Target, an L,D-TPase catalytic domain-containing protein from Chlorobiaceae: MPFIILDKKRAKLFVYQREGKNLGGAPALLGVAVGDDYVAGTGEKKLSEIPPEERTTPAGRFKARLGKNSHGEEVLWVDYDMGIAIHAVVTNNPKERRLQRLKSPDPKEHRISWGCINVPKKFYTKIVSPSFKTFGGMVYVLPESKTMDEVFGTPLQTSSL

Starting binder: MSSYDVLKELKSGNVSEEKIDEYSDEALEEVKKMEGPPSIKIVALIAHLEAVLEFYPEEDRDEIRRRFFRRLRERLAR

Computed backbone of the complex, before any changes:
Amino acid sequence: MPFIILDKKRAKLFVYQREGKNLGGAPALLGVAVGDDYVAGTGEKKLSEIPPEERTTPAGRFKARLGKNSHGEEVLWVDYDMGIAIHAVVTNNPKERRLQRLKSPDPKEHRISWGCINVPKKFYTKIVSPSFKTFGGMVYVLPESKTMDEVFGTPLQTSSL
Amino acid sequence: MSSYDVLKELKSGNVSEEKIDEYSDEALEEVKKMEGPPSIKIVALIAHLEAVLEFYPEEDRDEIRRRFFRRLRERLAR
């Protein structure tokens, strides 16, 4: 299966083939809230009911599949029950300046969503969608507050590499 | 030999400690060539392990996992 790594600290997303070949990377938009945990019940709320502090992009290991949102648009579901997906950047609210935020070198400018992960449209259509088309794959969201051990249970330390 | 070549041998159903070590070594070499911070490389190693584990029953996975990480720690301790 292919896999995605989302680096929340850098607000960058990378797609890999099953054997680890890098297919490409792109900037990503993240949930407004800094943090690595899903708050129980958030995915059951309407977007308008989700307070800013619950708008996290949770860290973890997720089995992802292509699907459609409530408007019939294709997305890559990271966790359907949490309501977290990777999708092409949305621009329906120009006050959010999402295209400009994607281009910003400041990762803090990339925090705008309710938790979903936005990537450039061409990157989604040319890399993400085709890579996950057959059987889906894995999404690994790196922690920004927790340790790698806390999220992934690995005995390896980052200093080792 | 690439990690893909070693993975093909593991998928044939013959699991030996030597083949797990070979896979671990090749996965490490491939991941070291990746650009990015160490945290991305650690996750890439986890992804290589998961590719092996899906071909084995649950009761075998803990030993394969332990051997994989033990071998990586030995290689990285230099």
């Amino acid at each position: 299966m292919p896999f995605i790594i989302l680096d929340k600290k850098r607000a960058k997303l990378f797609v890999y083939q099953r054997e680890g070949k890098n297919l490409g990377g792109a900037p990503a938009l993240l949930g407004v809230a800094v943090g690595d945990d899903y708050v129980a019940g958030t995915g059951e709320k309407k977007l308008s009911e989700i307070p800013p502090e619950e708008r996290t992009t949770p860290a973890g290991r997720f089995k992802a599949r292509l699907g459609k949102n409530s408007h019939g648009e294709e997305v890559l579901w990271v966790d359907y029950d949490m309501g977290i997906a990777i999708h092409a950047v949305v621009t329906n609210n120009p006050k959010e300046r999402r295209l400009q935020r994607l281009k910003s070198p400041d990762p803090k400018e990339h925090r705008i969503s309710w938790g979903c992960i936005n990537v450039p449209k061409k990157f989604y259509t040319k890399i993400v969608s085709p890579s996950f088309k057959t059987f889906g794959g894995m999404v690994y969201v790196l922690p920004e507050s927790k340790t790698m051990d806390e999220v992934f249970g690995t005995p390896l330390q980052t200093s080792s590499l | 030999m690439s990690s893909y070549d070693v993975l093909k041998e593991l998928k044939s159903g013959n699991v030996s400690e030597e083949k797990i070590d070979e896979y671990s070594d090749e996965a490490l070499e491939e991941v070291k060539k990746m650009e990015g911070p160490p945290s991305i490389k650690i996750v890439a190693l986890i992804a290589h392990l998961e590719a092996v584990l899906e071909f084995y029953p649950e009761e075998d996975r803990d030993e394969i996992r332990r051997r994989f990480f033990r071998r990586l720690r030995e290689r990285l301790a230099r």

None of these binders was made or assayed; all structures and effects on binding were predicted.

The first mutant was Ser39Asp+Ala47Phe+Phe69Met. In binder helix 3, Ser39 had touched target Met148, and Ala47 target Phe3 and Tyr140; in helix 4, Phe69 had rested on target Pro155 and Leu156. The predicted effect was neutral, so the starting binder remained the parent sequence. Asp39 kept its contact, Phe47 also reached target Arg18 and Met138, and Met69 lost Pro155, so gains and losses may have canceled.

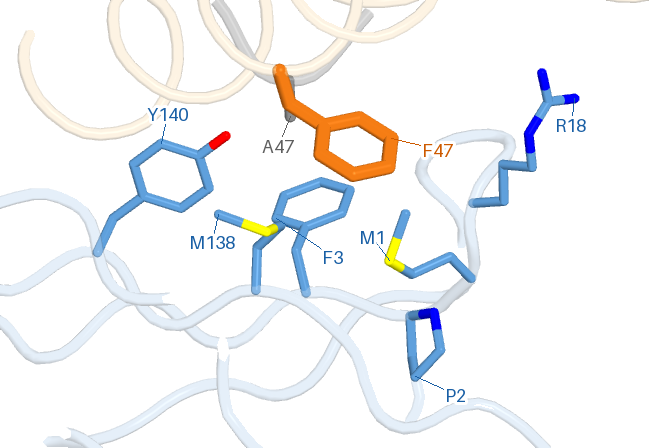
Ala47Phe, with the old side chain gray, the new one orange, and target residues including Phe3 and Tyr140 blue. Dashes in these pictures mark polar contacts in a single prediction; the text goes by what most predictions agree on, which may be fewer bonds.

His48Arg replaced a helix 3 histidine that hydrogen-bonded to the backbone of target Glu19. The swap was computed to be favorable and entered the parent sequence. Arginine kept the bond and also lay against Glu19, suggesting that a long, positive side chain suited this acidic loop residue.

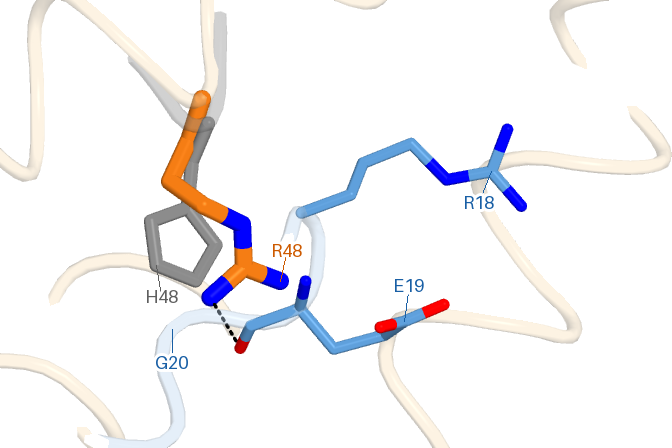
His48Arg beside target Arg18, Glu19 and Gly20.

Lys33Glu reversed a charge in helix 2, where the lysine had no lasting target contact. It came out level in the prediction and was not kept. Glutamate likewise stayed clear of the target, which probably explained the indifference.

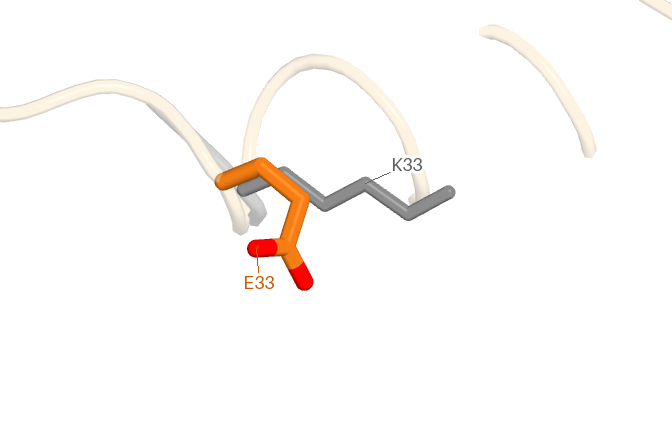
Lys33Glu, with no target residue near enough to draw.

Val43Thr+Arg48Asn altered a helix 3 valine nestled among target Ile5, Tyr140, Leu142 and Phe152, along with the arginine on target Glu19. The pair was expected neither to help nor to hurt, and the parent sequence stood. Thr43 lost Phe152 and Asn48 lost the backbone bond, while binder Lys41 gained target Leu161. Neither lost contact appeared indispensable.

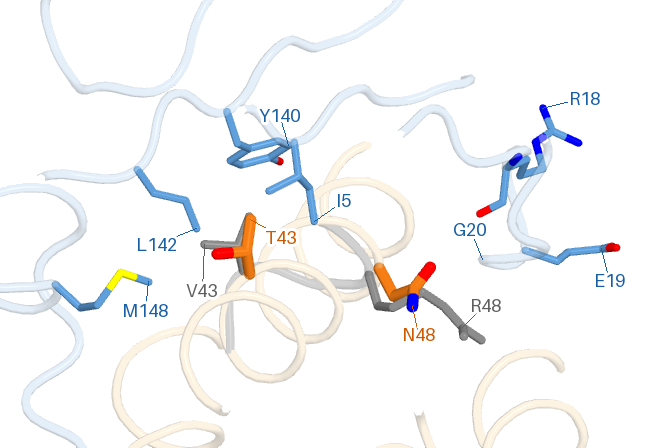
Val43Thr+Arg48Asn among target Ile5, Glu19, Tyr140 and Leu142.

In Lys41Leu+Arg48Lys+Phe69Gln, the original helix 3 lysine had grazed target Leu161, the arginine had engaged target Glu19, and the phenylalanine had covered target Thr154, Pro155 and Leu156. This mutant came out behind in the prediction and was dropped. Lys48 retained only the backbone bond, and Gln69 only Pro155. Exchanging an aromatic ring for an amide beside this largely nonpolar loop was a plausible cost, although no swap was isolated.

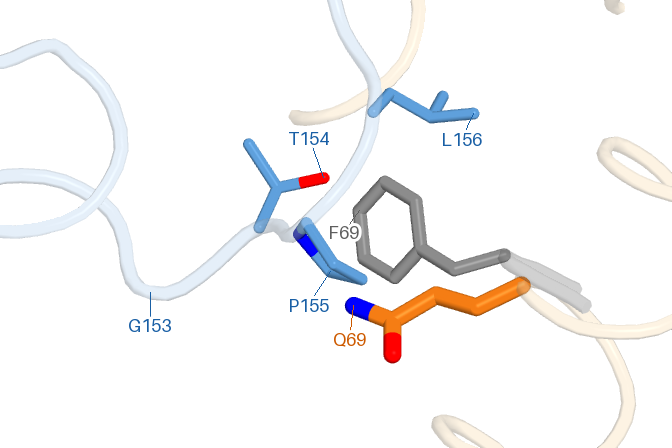
Phe69Gln next to target Thr154, Pro155 and Leu156.

Glu54Leu changed a helix 3 residue that just brushed target Met1. With essentially no predicted effect, it was left out. Leucine settled against Met1, but a nonpolar contact at the end of the target chain apparently offered little.

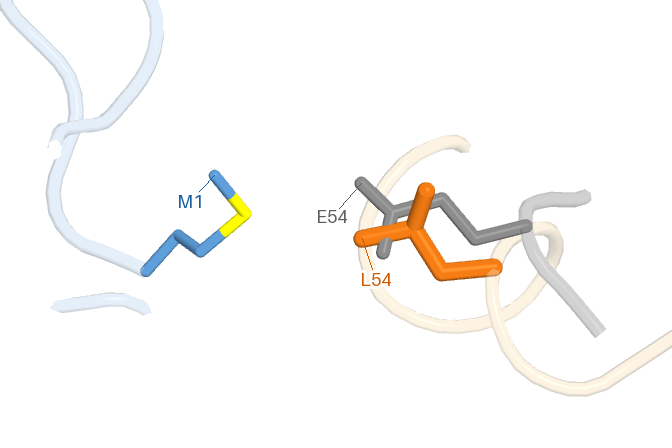
Glu54Leu beside target Met1.

Tyr4Lys removed a helix 1 ring in marginal contact with target Arg18 and Glu19. The swap was computed to be neutral and was not adopted. Lysine found no stable partner despite the nearby glutamate, consistent with a peripheral position.

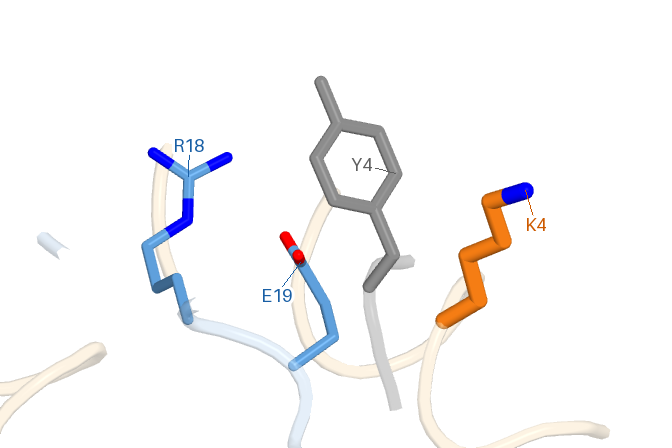
Tyr4Lys near target Arg18 and Glu19.

Ile42Lys+Leu76Gln replaced a helix 3 isoleucine surrounded by target Met148, Thr154, Leu156, Thr158 and Leu161, and a helix 4 leucine on target Ser160 and Leu161. The predicted effect was negative, leaving the parent sequence in place. Lys42 formed a salt bridge with target Asp149 and a hydrogen bond to the Thr154 backbone, while Gln76 bonded to Ser160 and reached Leu156. However, both lost Leu161, and Lys42 lost Leu156. The polar interactions probably failed to repay the lost hydrophobic packing.

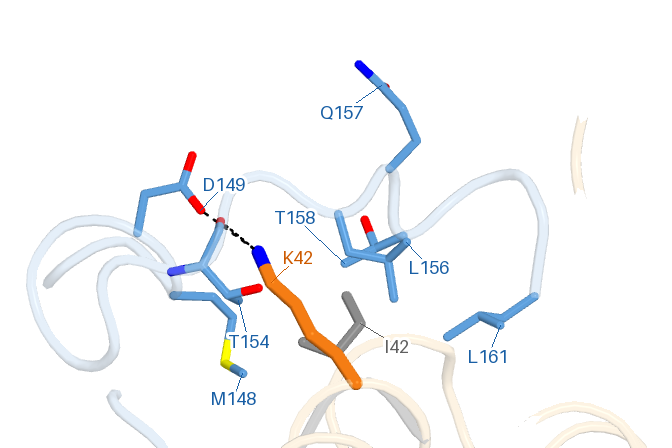
Ile42Lys among target Met148, Asp149, Thr154, Leu156 and Leu161.

Ile40Val shortened a helix 3 side chain lying on target Ile5 and Phe14. It tied with the parent sequence in the prediction and was set aside. Valine held Ile5 and traded Phe14 for target Asp7, so a slightly smaller branched residue seemed sufficient.

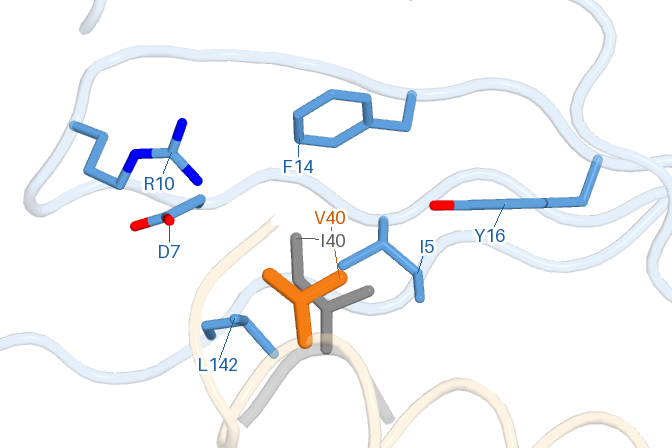
Ile40Val near target Ile5, Asp7 and Phe14.

Ile40Ala+Leu72His trimmed that isoleucine further and replaced a helix 4 leucine touching target Leu156. The mutant was computed to be strongly unfavorable and was discarded. No reliable bound arrangement emerged, so new contacts could not be assigned. A cavity at position 40, a polar ring at 72, or both may have been responsible.

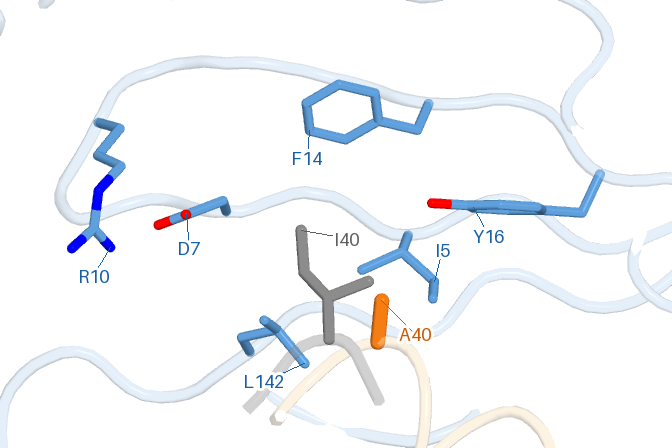
Ile40Ala with target Ile5, Phe14 and Tyr16.

Val43Leu+Ala47Leu enlarged two residues a helical turn apart, the valine facing target Ile5, Tyr140, Leu142 and Phe152, and the alanine target Phe3 and Tyr140. The pair came out far behind in the prediction and was rejected. The complex could not be modeled with confidence. Because phenylalanine had been tolerated at 47, crowding at 43 seemed likelier, though leucine's branched shape might also have fitted poorly at 47.

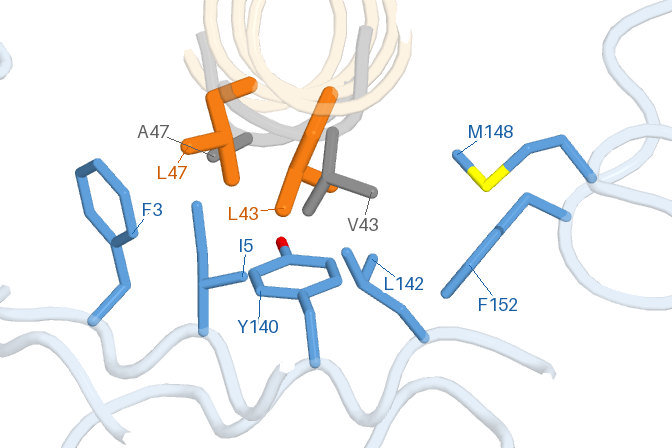
Val43Leu+Ala47Leu with target Phe3, Ile5, Tyr140 and Phe152.

Next came Leu28Met+Ala44Lys+Glu50Lys. Leu28 in helix 2 had skimmed target Leu161; in helix 3, Ala44 had lightly touched target Phe3 and Ile5, and Glu50 had formed a salt bridge with target Arg61. The combination was expected to hurt severely and went no further. Its placement on the target was uncertain. Repulsion between Lys50 and Arg61, or a charge at 44 beside nonpolar residues, could have contributed.

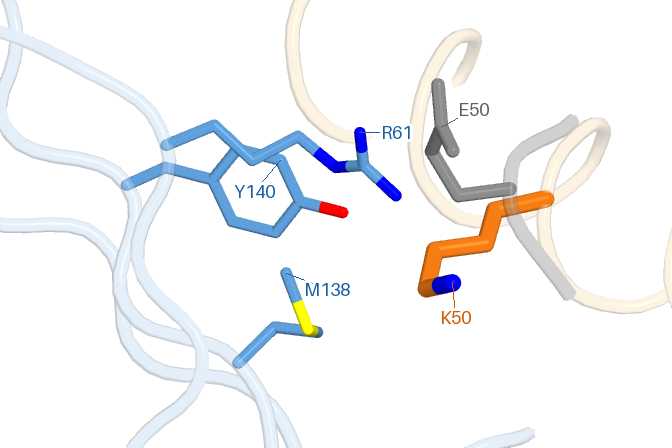
Glu50Lys with target Arg61, Met138 and Tyr140.

Lys41Leu+Arg48Ser revisited the lysine near target Leu161 and the arginine bonded to target Glu19. Its predicted effect was negative, and neither swap was kept. Leu41 still only grazed Leu161, and Ser48 made no persistent contact. Losing Glu19 may have mattered, but the Asn48 mutant had tolerated losing that bond, so Lys41Leu, now present in two unfavorable mutants, was also suspect.

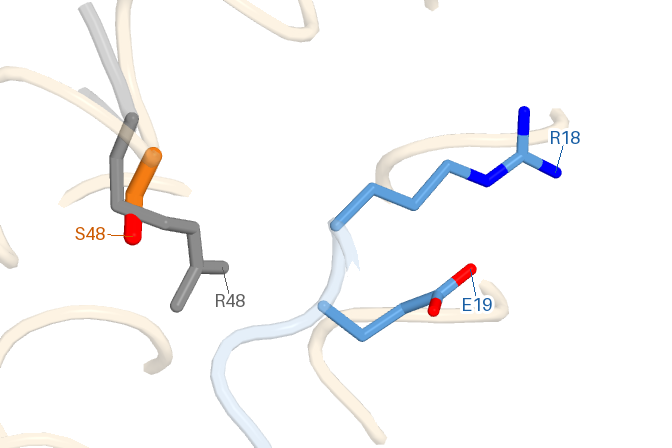
Arg48Ser near target Arg18 and Glu19.

Ala44Gln lengthened the side chain that had scarcely reached target Phe3 and Ile5. It came out ahead in the prediction and joined the parent sequence. Glutamine lay against target Phe3 and Tyr16 and hydrogen-bonded to the backbone of target Gly20. Filling this space with a neutral amide apparently outweighed the contacts lost between binder Met34 and Tyr16, and between binder Val43 and target Leu142.

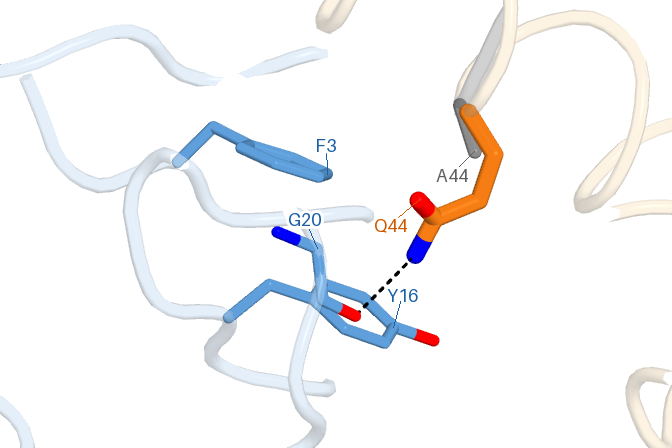
Ala44Gln beside target Phe3, Tyr16 and Gly20.

Leu7Tyr+Ala51Val+Arg73Thr changed a helix 1 leucine off the interface, a helix 3 alanine at the fringe of target Arg18, and a helix 4 arginine on target Pro155. No appreciable change was predicted, and the parent sequence was retained. Tyr7 remained unengaged, Val51 leaned on Arg18, and Thr73 largely withdrew from Pro155. With some peripheral contacts also lost, the effects may have balanced.

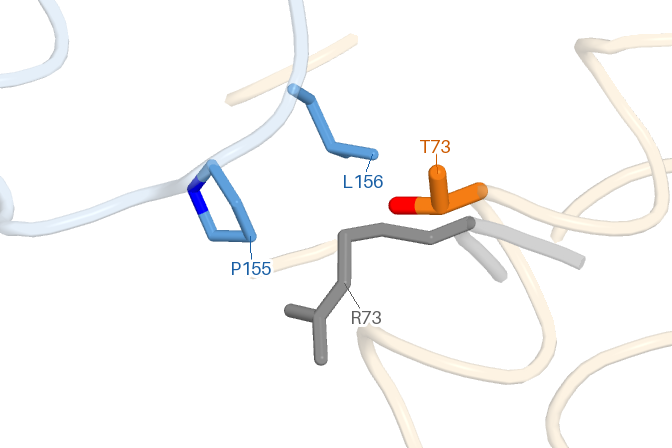
Arg73Thr near target Pro155 and Leu156.

Glu50Gln neutralized the binder's salt-bridge partner for target Arg61. The mutant came out even in the prediction and was not carried forward. Glutamine only brushed target Arg61, Met138 and Tyr140, while binder Val43 regained target Leu142 and binder Glu54 met target Met1. The salt bridge itself thus seemed dispensable.

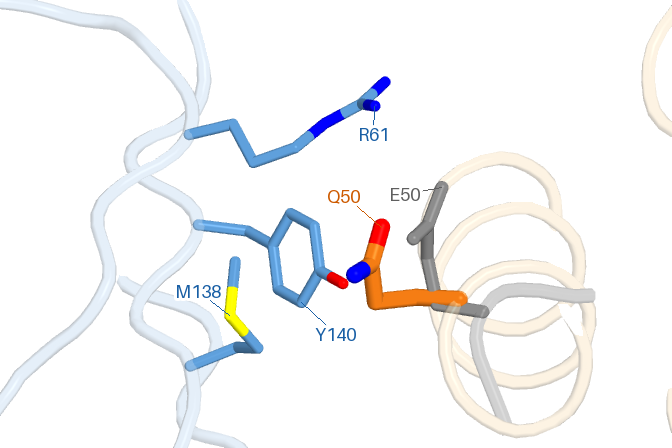
Glu50Gln beside target Arg61, Met138 and Tyr140.

Pro37Gln+Val43Ala+Leu72Val involved a loop proline in faint contact with target Arg10, the valine on target Ile5, Tyr140 and Phe152, and the leucine on target Leu156. Together the swaps were expected to help, and all three passed into the parent sequence. Gln37 lay along Arg10 and hydrogen-bonded to it, Ala43 kept only Ile5, and Val72 preserved Leu156. The new bond, or easier seating of helix 3 with a smaller residue at 43, might explain the gain, but the contributions were not separated.

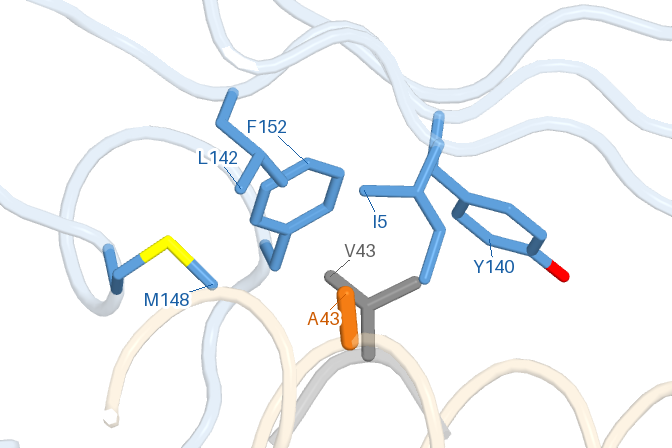
Val43Ala among target Ile5, Tyr140, Leu142 and Phe152.

In Glu50Asp+Phe69Tyr, the glutamate had paired with target Arg61, and the phenylalanine had rested on target Thr154 and Leu156. The predicted effect was positive, making this mutant the parent sequence. Asp50 maintained the salt bridge and added a hydrogen bond to target Tyr140, while Tyr69 extended the ring's coverage to target Pro155. Either conservative swap could have refined the fit.

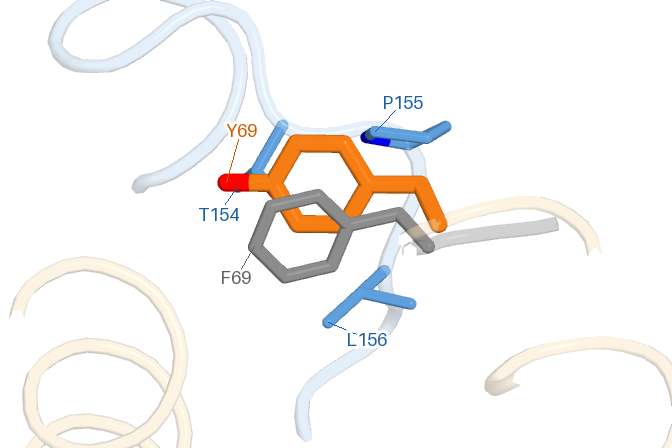
Phe69Tyr next to target Thr154, Pro155 and Leu156.

Leu7Met exchanged a helix 1 residue that lacked any sustained target contact. It was computed to make no real difference and was not retained. Methionine did not engage the target either, as seemed natural outside the interface.

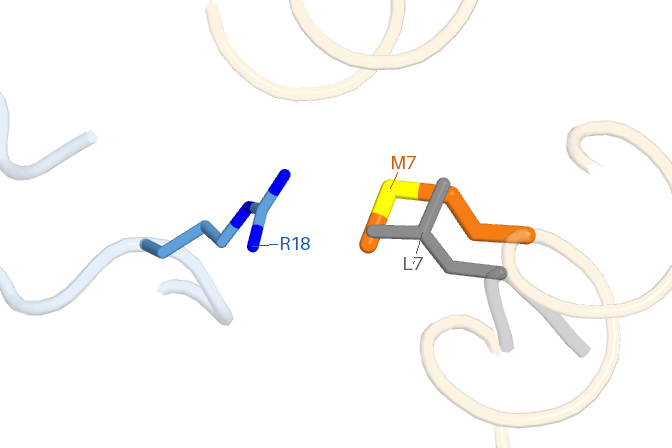
Leu7Met with target Arg18.

The best design carried Pro37Gln+Val43Ala+Ala44Gln+His48Arg+Glu50Asp+Phe69Tyr+Leu72Val. It came out far ahead of the starting binder in the prediction, with a confidently modeled interface.

Final binder: MSSYDVLKELKSGNVSEEKIDEYSDEALEEVKKMEGQPSIKIAQLIARLDAVLEFYPEEDRDEIRRRFYRRVRERLAR

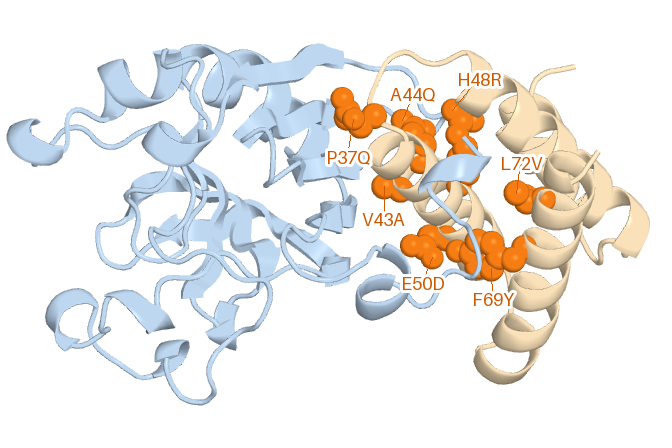
The final complex, with the target pale blue, the binder pale orange and side chains differing from the start as orange spheres.

Overall, the predictions favored a binder whose helix 3 lay across the target's nonpolar strand residues Phe3, Ile5, Phe14 and Tyr140, and which, with helix 4, held the target segment from Met148 to Leu161. This core was best served by branched hydrophobic residues at binder positions 40 and 42, alanine at 43 and 47, an aromatic ring at 69, and aliphatic residues at 72 and 76. Around it, the predictions favored polar side chains with specific partners. Gln44, bonded to the target Gly20 backbone, and Arg48, bonded to the target Glu19 backbone, were each supported by a single swap. Gln37 beside target Arg10 and Asp50 beside target Arg61 and Tyr140 were supported only in combinations.

The changes to avoid were all inferred from mutants with several swaps, so individual blame remained uncertain. They included polar or charged residues at binder positions 42, 72 and 76, glutamine at 69, alanine at 40, leucine at 41, paired leucines at 43 and 47, and lysine at 44 or 50. Swaps at the outlying positions 4, 7, 33 and 54 left predicted binding essentially unchanged.